Engineer: The target is endonuclease MjaVIP from Helicobacter pylori.

Target sequence: MFGLSLADIILERFKDFMREQLEPYKSLQVFYTQEKERFLNDKMSDYIKQNKSKEEASILARQGFVSAVGRAL

Starting nanobody, numbered sequentially: QLQLQESGPGLVKPSETLSLTCTVSGGSISRYFIVWGWIRQPPGKGLEWIGHINYSGYALYNPSLENRVTISVDTSKNQFSLKLSSVTAADTAVYYCARVNLVNLLQFHRGQGTLVTVSS

This is the structural model for those sequences.
């Protein structure tokens, strides 16, 4: 416990709560899948408006998704 | 810097609706891969998840509460809210709002909490 403040201990308890409770973890998995689909659909629409083919827009949208996830980490 | 602040009445009468708002500052509520949540801790008990919502308005709730709970988002005010109907003394707790990053669960932000007492 050396070096931990009270705020650090409280934060670790909330993180443990979020990971250990099955229902909130399932909720987060559902949201992740939904957000991925929404991101890809939004980017596909943007590229189609730029006159990309559906095939090219799909590739570009998936590349954008990988980049966005990497930036969020 | 990102901050979350709970607000609402600290005292609610039995059978009425508990209503809380979380105001987000230092960052936008309208973000991909972010969900907004409510958690509570009754005195002397463990933490209980209430539900999550994304900025498009899609919400998931703890099954034990889902018939009494509504979570809403107001992107124009950068806020999200909790309504819990038909409250009893068992709903007395410290209520926290939270921000969860779906791609990095180590990034977790919460408010300082607000005590809501259900009492006549």
């Amino acid at each position: 416990m050396f070096g931990l403040s009270l705020a650090d201990i409280i934060l670790e308890r909330f993180k443990d709560f979020m990971r250990e409770q099955l229902e909130p973890y399932k909720s987060l998995q559902v949201f992740y899948t939904q957000e991925k689909e929404r991101f890809l659909n939004d980017k596909m629409s943007d590229y189609i408006k730029q006159n990309k083919s559906k095939e090219e827009a799909s590739i570009l949208a998936r590349q954008g998704f990988v980049s966005a996830v990497g930036r969020a980490l | 810097q990102l901050q979350l602040q709970e607000s609402g009445p600290g005292l609610v009468k039995p059978s009425e609706t508990l209503s809380l708002t979380c105001t987000v500052s230092g960052g936008s509520i309208s973000r991909y891969f972010i969900v907004w949540g409510w958690i509570r801790q009754p005195p002397g008990k463990g933490l209980e998840w209430i539900g999550h919502i994304n900025y498009s308005g899609y919400a998931l709730y703890n099954p034990s509460l889902e018939n009494r709970v509504t979570i809403s988002v107001d992107t124009s005010k950068n806020q999200f809210s909790l309504k819990l109907s038909s409250v009893t003394a068992a709903d007395t707790a410290v209520y926290y709002c939270a921000r969860v990053n779906l791609v990095n669960l180590l990034q977790f932000h919460r408010g300082q909490g607000t005590l809501v007492t259900v009492s006549s």

Analyst: All structures and binding effects here are computed estimates that only experiments could confirm.

Engineer: Is Y55L, in the binder's CDR2, a gain-of-affinity substitution?

Analyst: No, predicted affinity is about unchanged. Neither version can be placed reliably on the target, so there are no contacts to compare. The start remains the parent sequence.

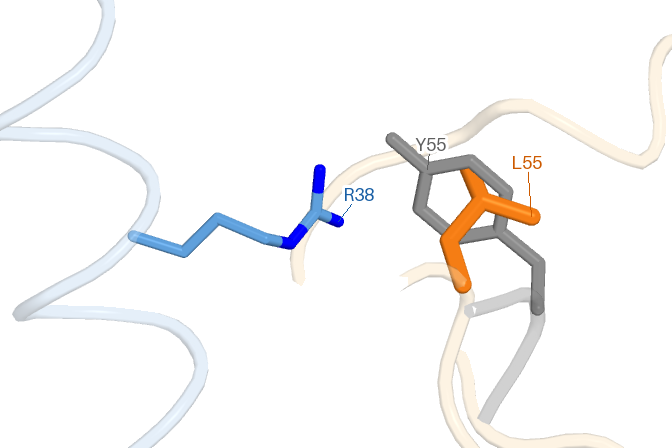
Y55L near target R38, with the old side chain gray, the new one orange and target residues blue. Dashes in these pictures mark polar contacts in a single prediction; the text follows the consensus of the predictions, so the two can differ.

Engineer: Rank F108R, in CDR3, against the parent sequence: which binds more strongly?

Analyst: The variant is predicted to be stronger, and F108R is carried forward. The binder now adopts a credible pose, though its arginine makes no lasting target contact, so the benefit may be indirect.

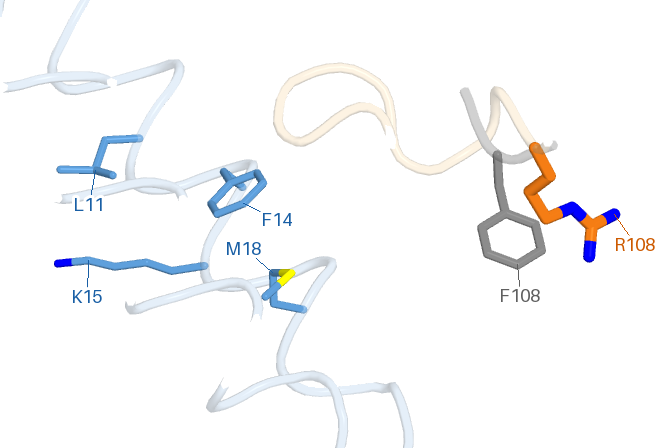
F108R with target L11, F14, K15 and M18.

Engineer: Is L102T, also in CDR3, better, worse or the same for binding?

Analyst: Worse, by prediction. Binder L102 rests against target L28, F31, Y32 and E35, and with threonine the pose becomes uncertain. This parent sequence may depend on leucine's larger nonpolar surface.

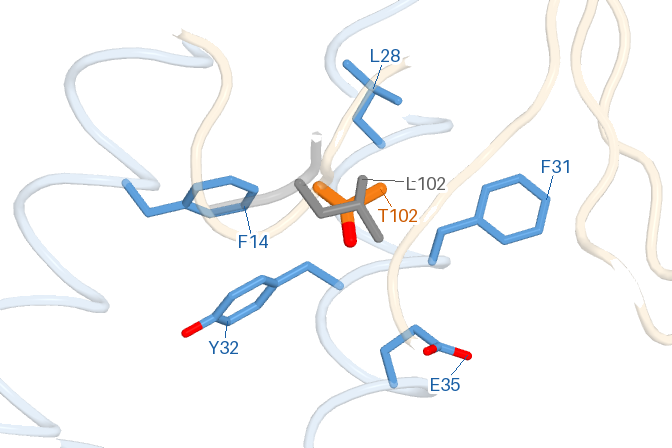
L102T overlaid on the parent pose, with target F14, L28, F31, Y32 and E35.

Engineer: Does N54L, in CDR2, make the binder stick better?

Analyst: No, modelled binding worsens. Binder N54 lies against target F31, while the leucine variant has no dependable placement. Extra hydrophobicity beside an aromatic ring does not automatically help; asparagine's shape or polarity may matter.

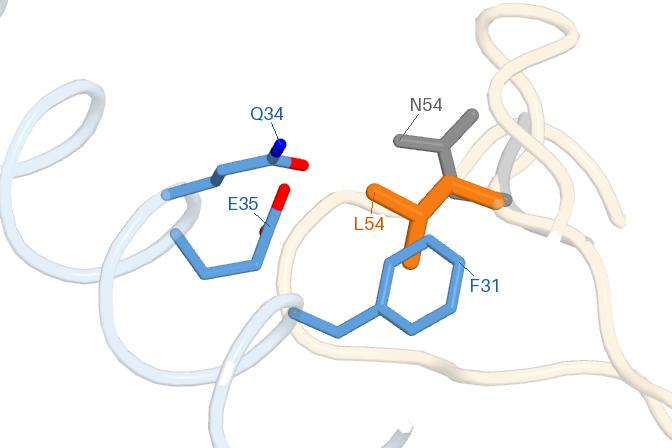
N54L overlaid on the parent pose, with target F31, Q34 and E35.

Engineer: True or false: L102D would outperform the parent sequence.

Analyst: False, it is predicted to do far worse. The pose that sets binder L102 against target L28, F31, Y32 and E35 is no longer assured. Aspartate's charge probably suits neither the hydrophobic patch nor the glutamate.

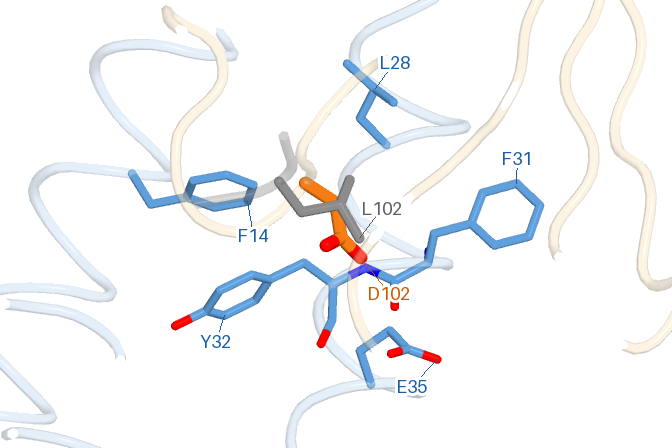
L102D overlaid on the parent pose, with target F14, L28, F31, Y32 and E35.

Engineer: Does Q107E, in CDR3, raise affinity?

Analyst: No, computed affinity stays about level. Neither side chain engages the target consistently, which may be why the charge is tolerated. The binder keeps Q107.

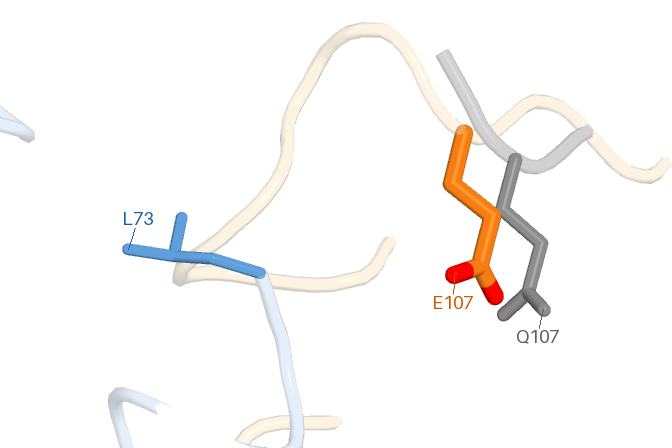
Q107E with target L73.

Engineer: Which binds more strongly, the parent sequence or F33P, in CDR1?

Analyst: The parent sequence, by a wide predicted margin. Binder F33 contacts target Y32, E35, K36, F39 and F65, and its backbone hydrogen-bonds to that E35. Proline lacks both the aromatic ring and a backbone NH, and no reliable pose remains. Either loss, or a stiffer loop, could be responsible.

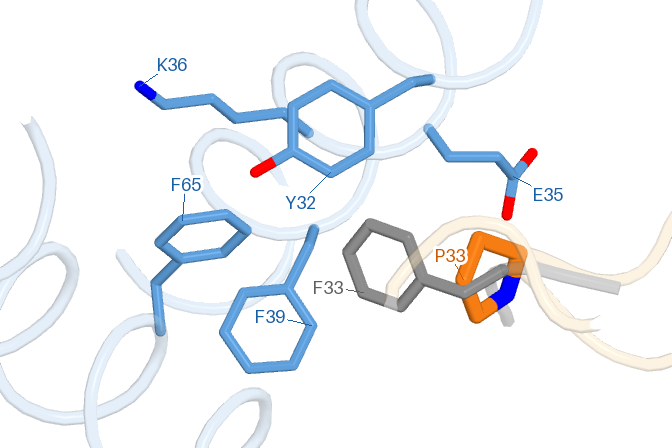
F33P overlaid on the parent pose, with target Y32, E35, K36, F39 and F65.

Engineer: Is L106Y, in CDR3, better, worse or the same?

Analyst: About the same in predicted binding, so L106 stays. Neither residue holds a target contact. Elsewhere, binder V103 reaches target L73 while binder F33 loses target K36 and F39, changes that may cancel.

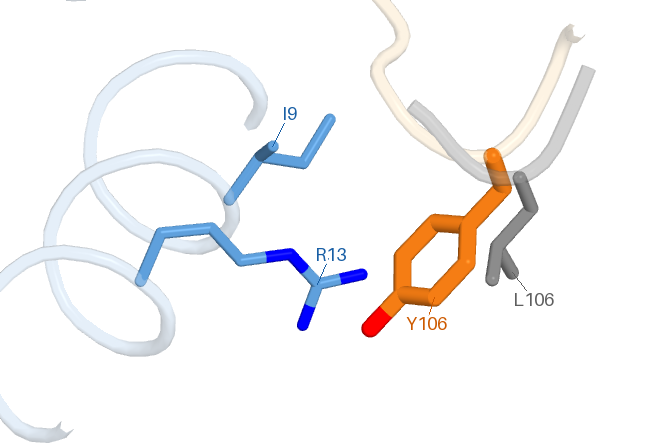
L106Y with target I9 and R13, the old binder overlaid on the new pose.

Engineer: Does V100F, in CDR3, improve the binder's hold?

Analyst: Yes, predicted binding improves, and V100F joins the parent sequence. Both residues touch target L28, but the larger ring may fill that space better. Binder V35 also gains target L28 and binder L105 gains target Y25, although binder F33 loses target Y32 and K36.

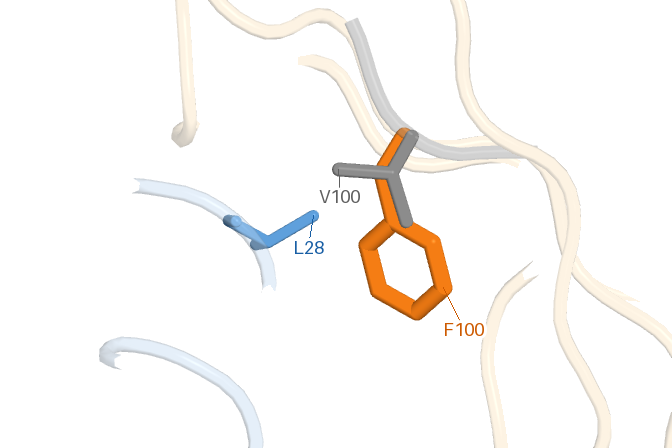
V100F with target L28.

Engineer: True or false: H52M, in CDR2, would beat the parent sequence.

Analyst: False, it is expected to bind less well. Binder H52 contacts target P24, L28 and F31 and hydrogen-bonds to target S27; methionine retains only L28 and F31. The pose shifts, bringing new contacts with target R38 and F14, but binder V35 and F100 leave target L28, and binder N101 loses its hydrogen bond to target A72.

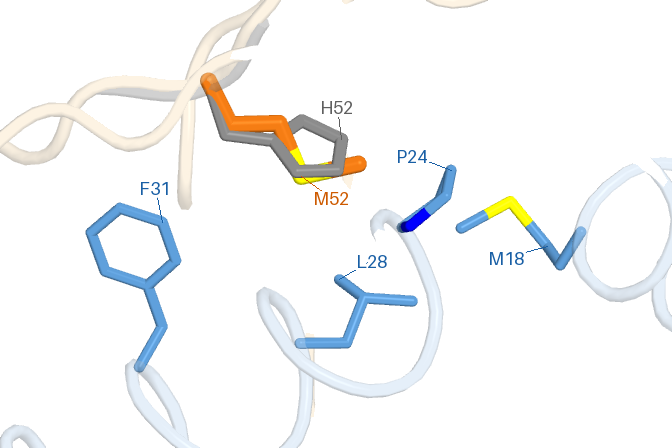
H52M with target M18, P24, L28 and F31, the old binder overlaid on the new pose.

Engineer: On the current parent sequence, is L102T a gain-of-affinity substitution?

Analyst: Yes, predicted affinity improves, and it is kept. Of leucine's target partners, L28, F31, Y32 and E35, threonine retains only Y32, so contacts don't explain the gain. Only V100F separates this trial from the earlier L102T trial, suggesting that binder F100 makes the leucine dispensable.

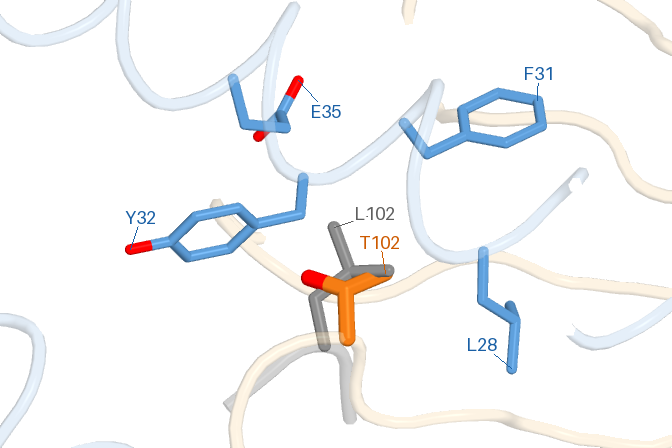
L102T with target L28, F31, Y32 and E35.

Engineer: Rank H52F against the parent sequence.

Analyst: The parent sequence is predicted to bind more strongly. Phenylalanine touches target P24, S27, L28 and F31 but cannot make histidine's hydrogen bond to S27. Binder W49 also loses that serine, though binder E48 is no longer close to the like-charged target E20. Methionine lacked the hydrogen bond too, so it probably matters.

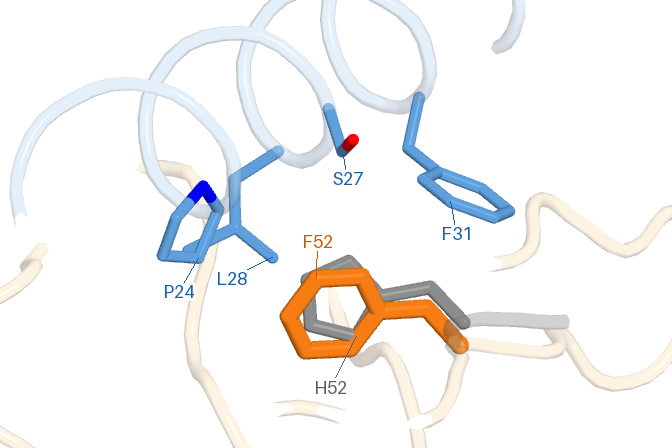
H52F with target P24, S27, L28 and F31.

Engineer: Is I34F, in CDR1, better, worse or the same?

Analyst: Far better in predicted binding, and it is carried forward. Isoleucine has no persistent target contact, and phenylalanine only grazes target A72. Binder Y32 gains target D42, and binder E48 moves clear of target E20. So light a touch hardly explains the gain; the ring may help position the loop.

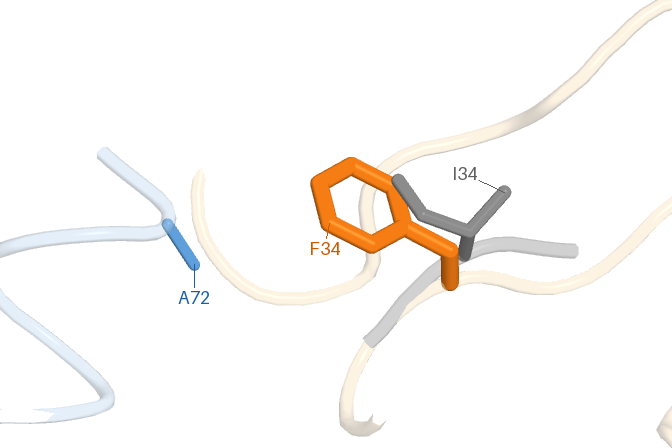
I34F with target A72.

Engineer: Does N101F, in CDR3, make the binder stick better?

Analyst: No, modelled binding is much worse. A hydrogen bond to the backbone of target A72 gives way to simple packing, and binder V103 loses that alanine. New contacts from binder F33 to target V69, and binder L47 to target F14 and F17, apparently fail to compensate.

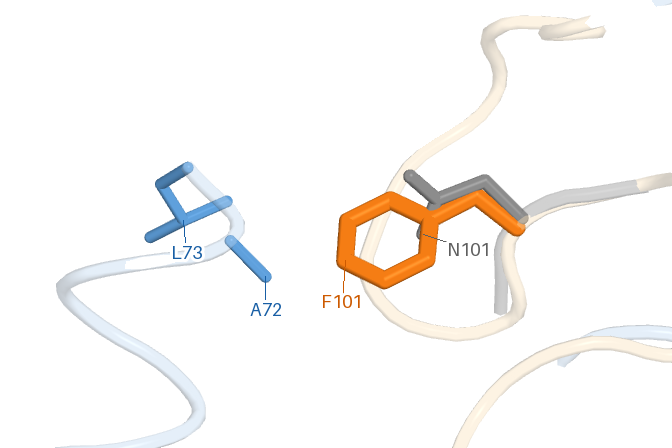
N101F with target A72 and L73, the old binder overlaid on the new pose.

Engineer: True or false: L105W, in CDR3, would outperform the parent sequence.

Analyst: False, the prediction is roughly a tie, so L105 stays. Tryptophan keeps leucine's contacts with target Y25 and L28 and adds Q29, but binder F100 loses target L28, perhaps offsetting the extra reach.

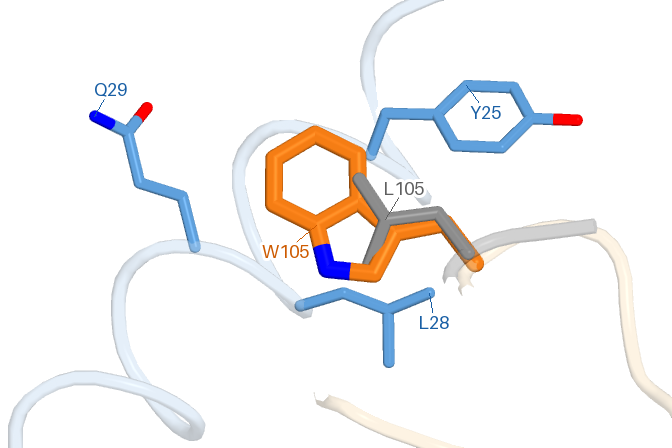
L105W with target Y25, L28 and Q29.

Engineer: Does V35Y, in CDR1, increase affinity?

Analyst: No, predicted affinity falls sharply. Binder V35 sits against target F31, and the tyrosine variant finds no convincing pose. The space is probably too tight for its ring.

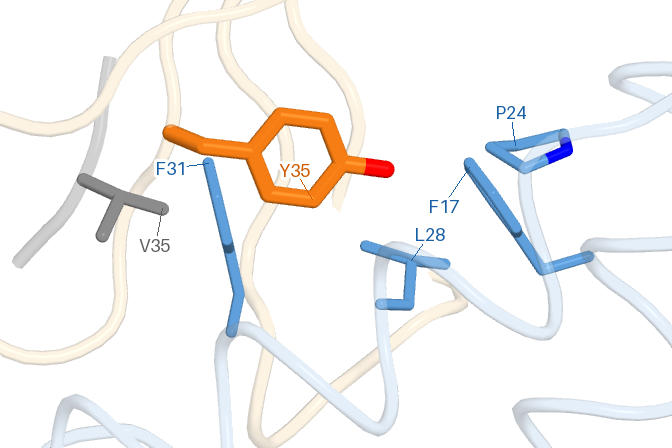
V35Y overlaid on the parent pose, with target F17, P24, L28 and F31.

Engineer: Which design ranks highest overall?

Analyst: The one combining I34F, V100F, L102T and F108R, predicted to bind far better than the start, with a well-defined interface.

Its sequence: QLQLQESGPGLVKPSETLSLTCTVSGGSISRYFFVWGWIRQPPGKGLEWIGHINYSGYALYNPSLENRVTISVDTSKNQFSLKLSSVTAADTAVYYCARFNTVNLLQRHRGQGTLVTVSS

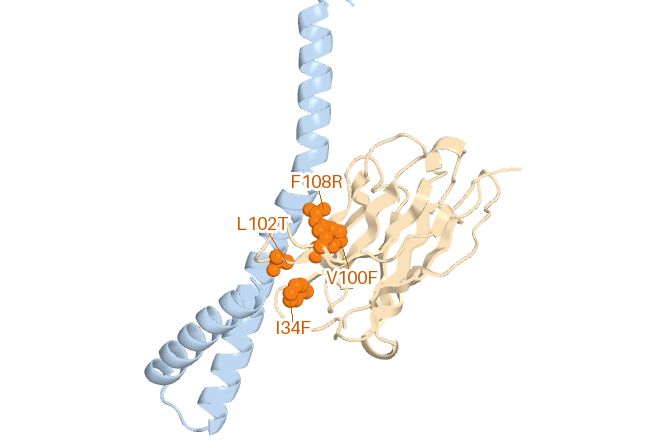
The final complex, with the target pale blue, the binder pale orange and side chains differing from the start as orange spheres.

Engineer: What does this target want from a binder?

Analyst: The predictions favor covering the hydrophobic helical face around target L28, F31 and Y32. The binder does so with aromatic F100 and Y58, aliphatic V35, L60, V103 and L105, and small polar N54 and T102. Aromatic binder Y32 and F33 extend the interface over target E35, R38, F39 and D42.

They also favor keeping hydrogen bonds from binder H52 to target S27 and from binder N101 to the backbone of target A72. Binder F34 and R108 help despite little or no direct contact.

In the binder, they argue against hydrophobic replacements at 52, 54 and 101, proline at 33, a bulky ring at 35 and aspartate at 102, where threonine is favored only with F100 in place.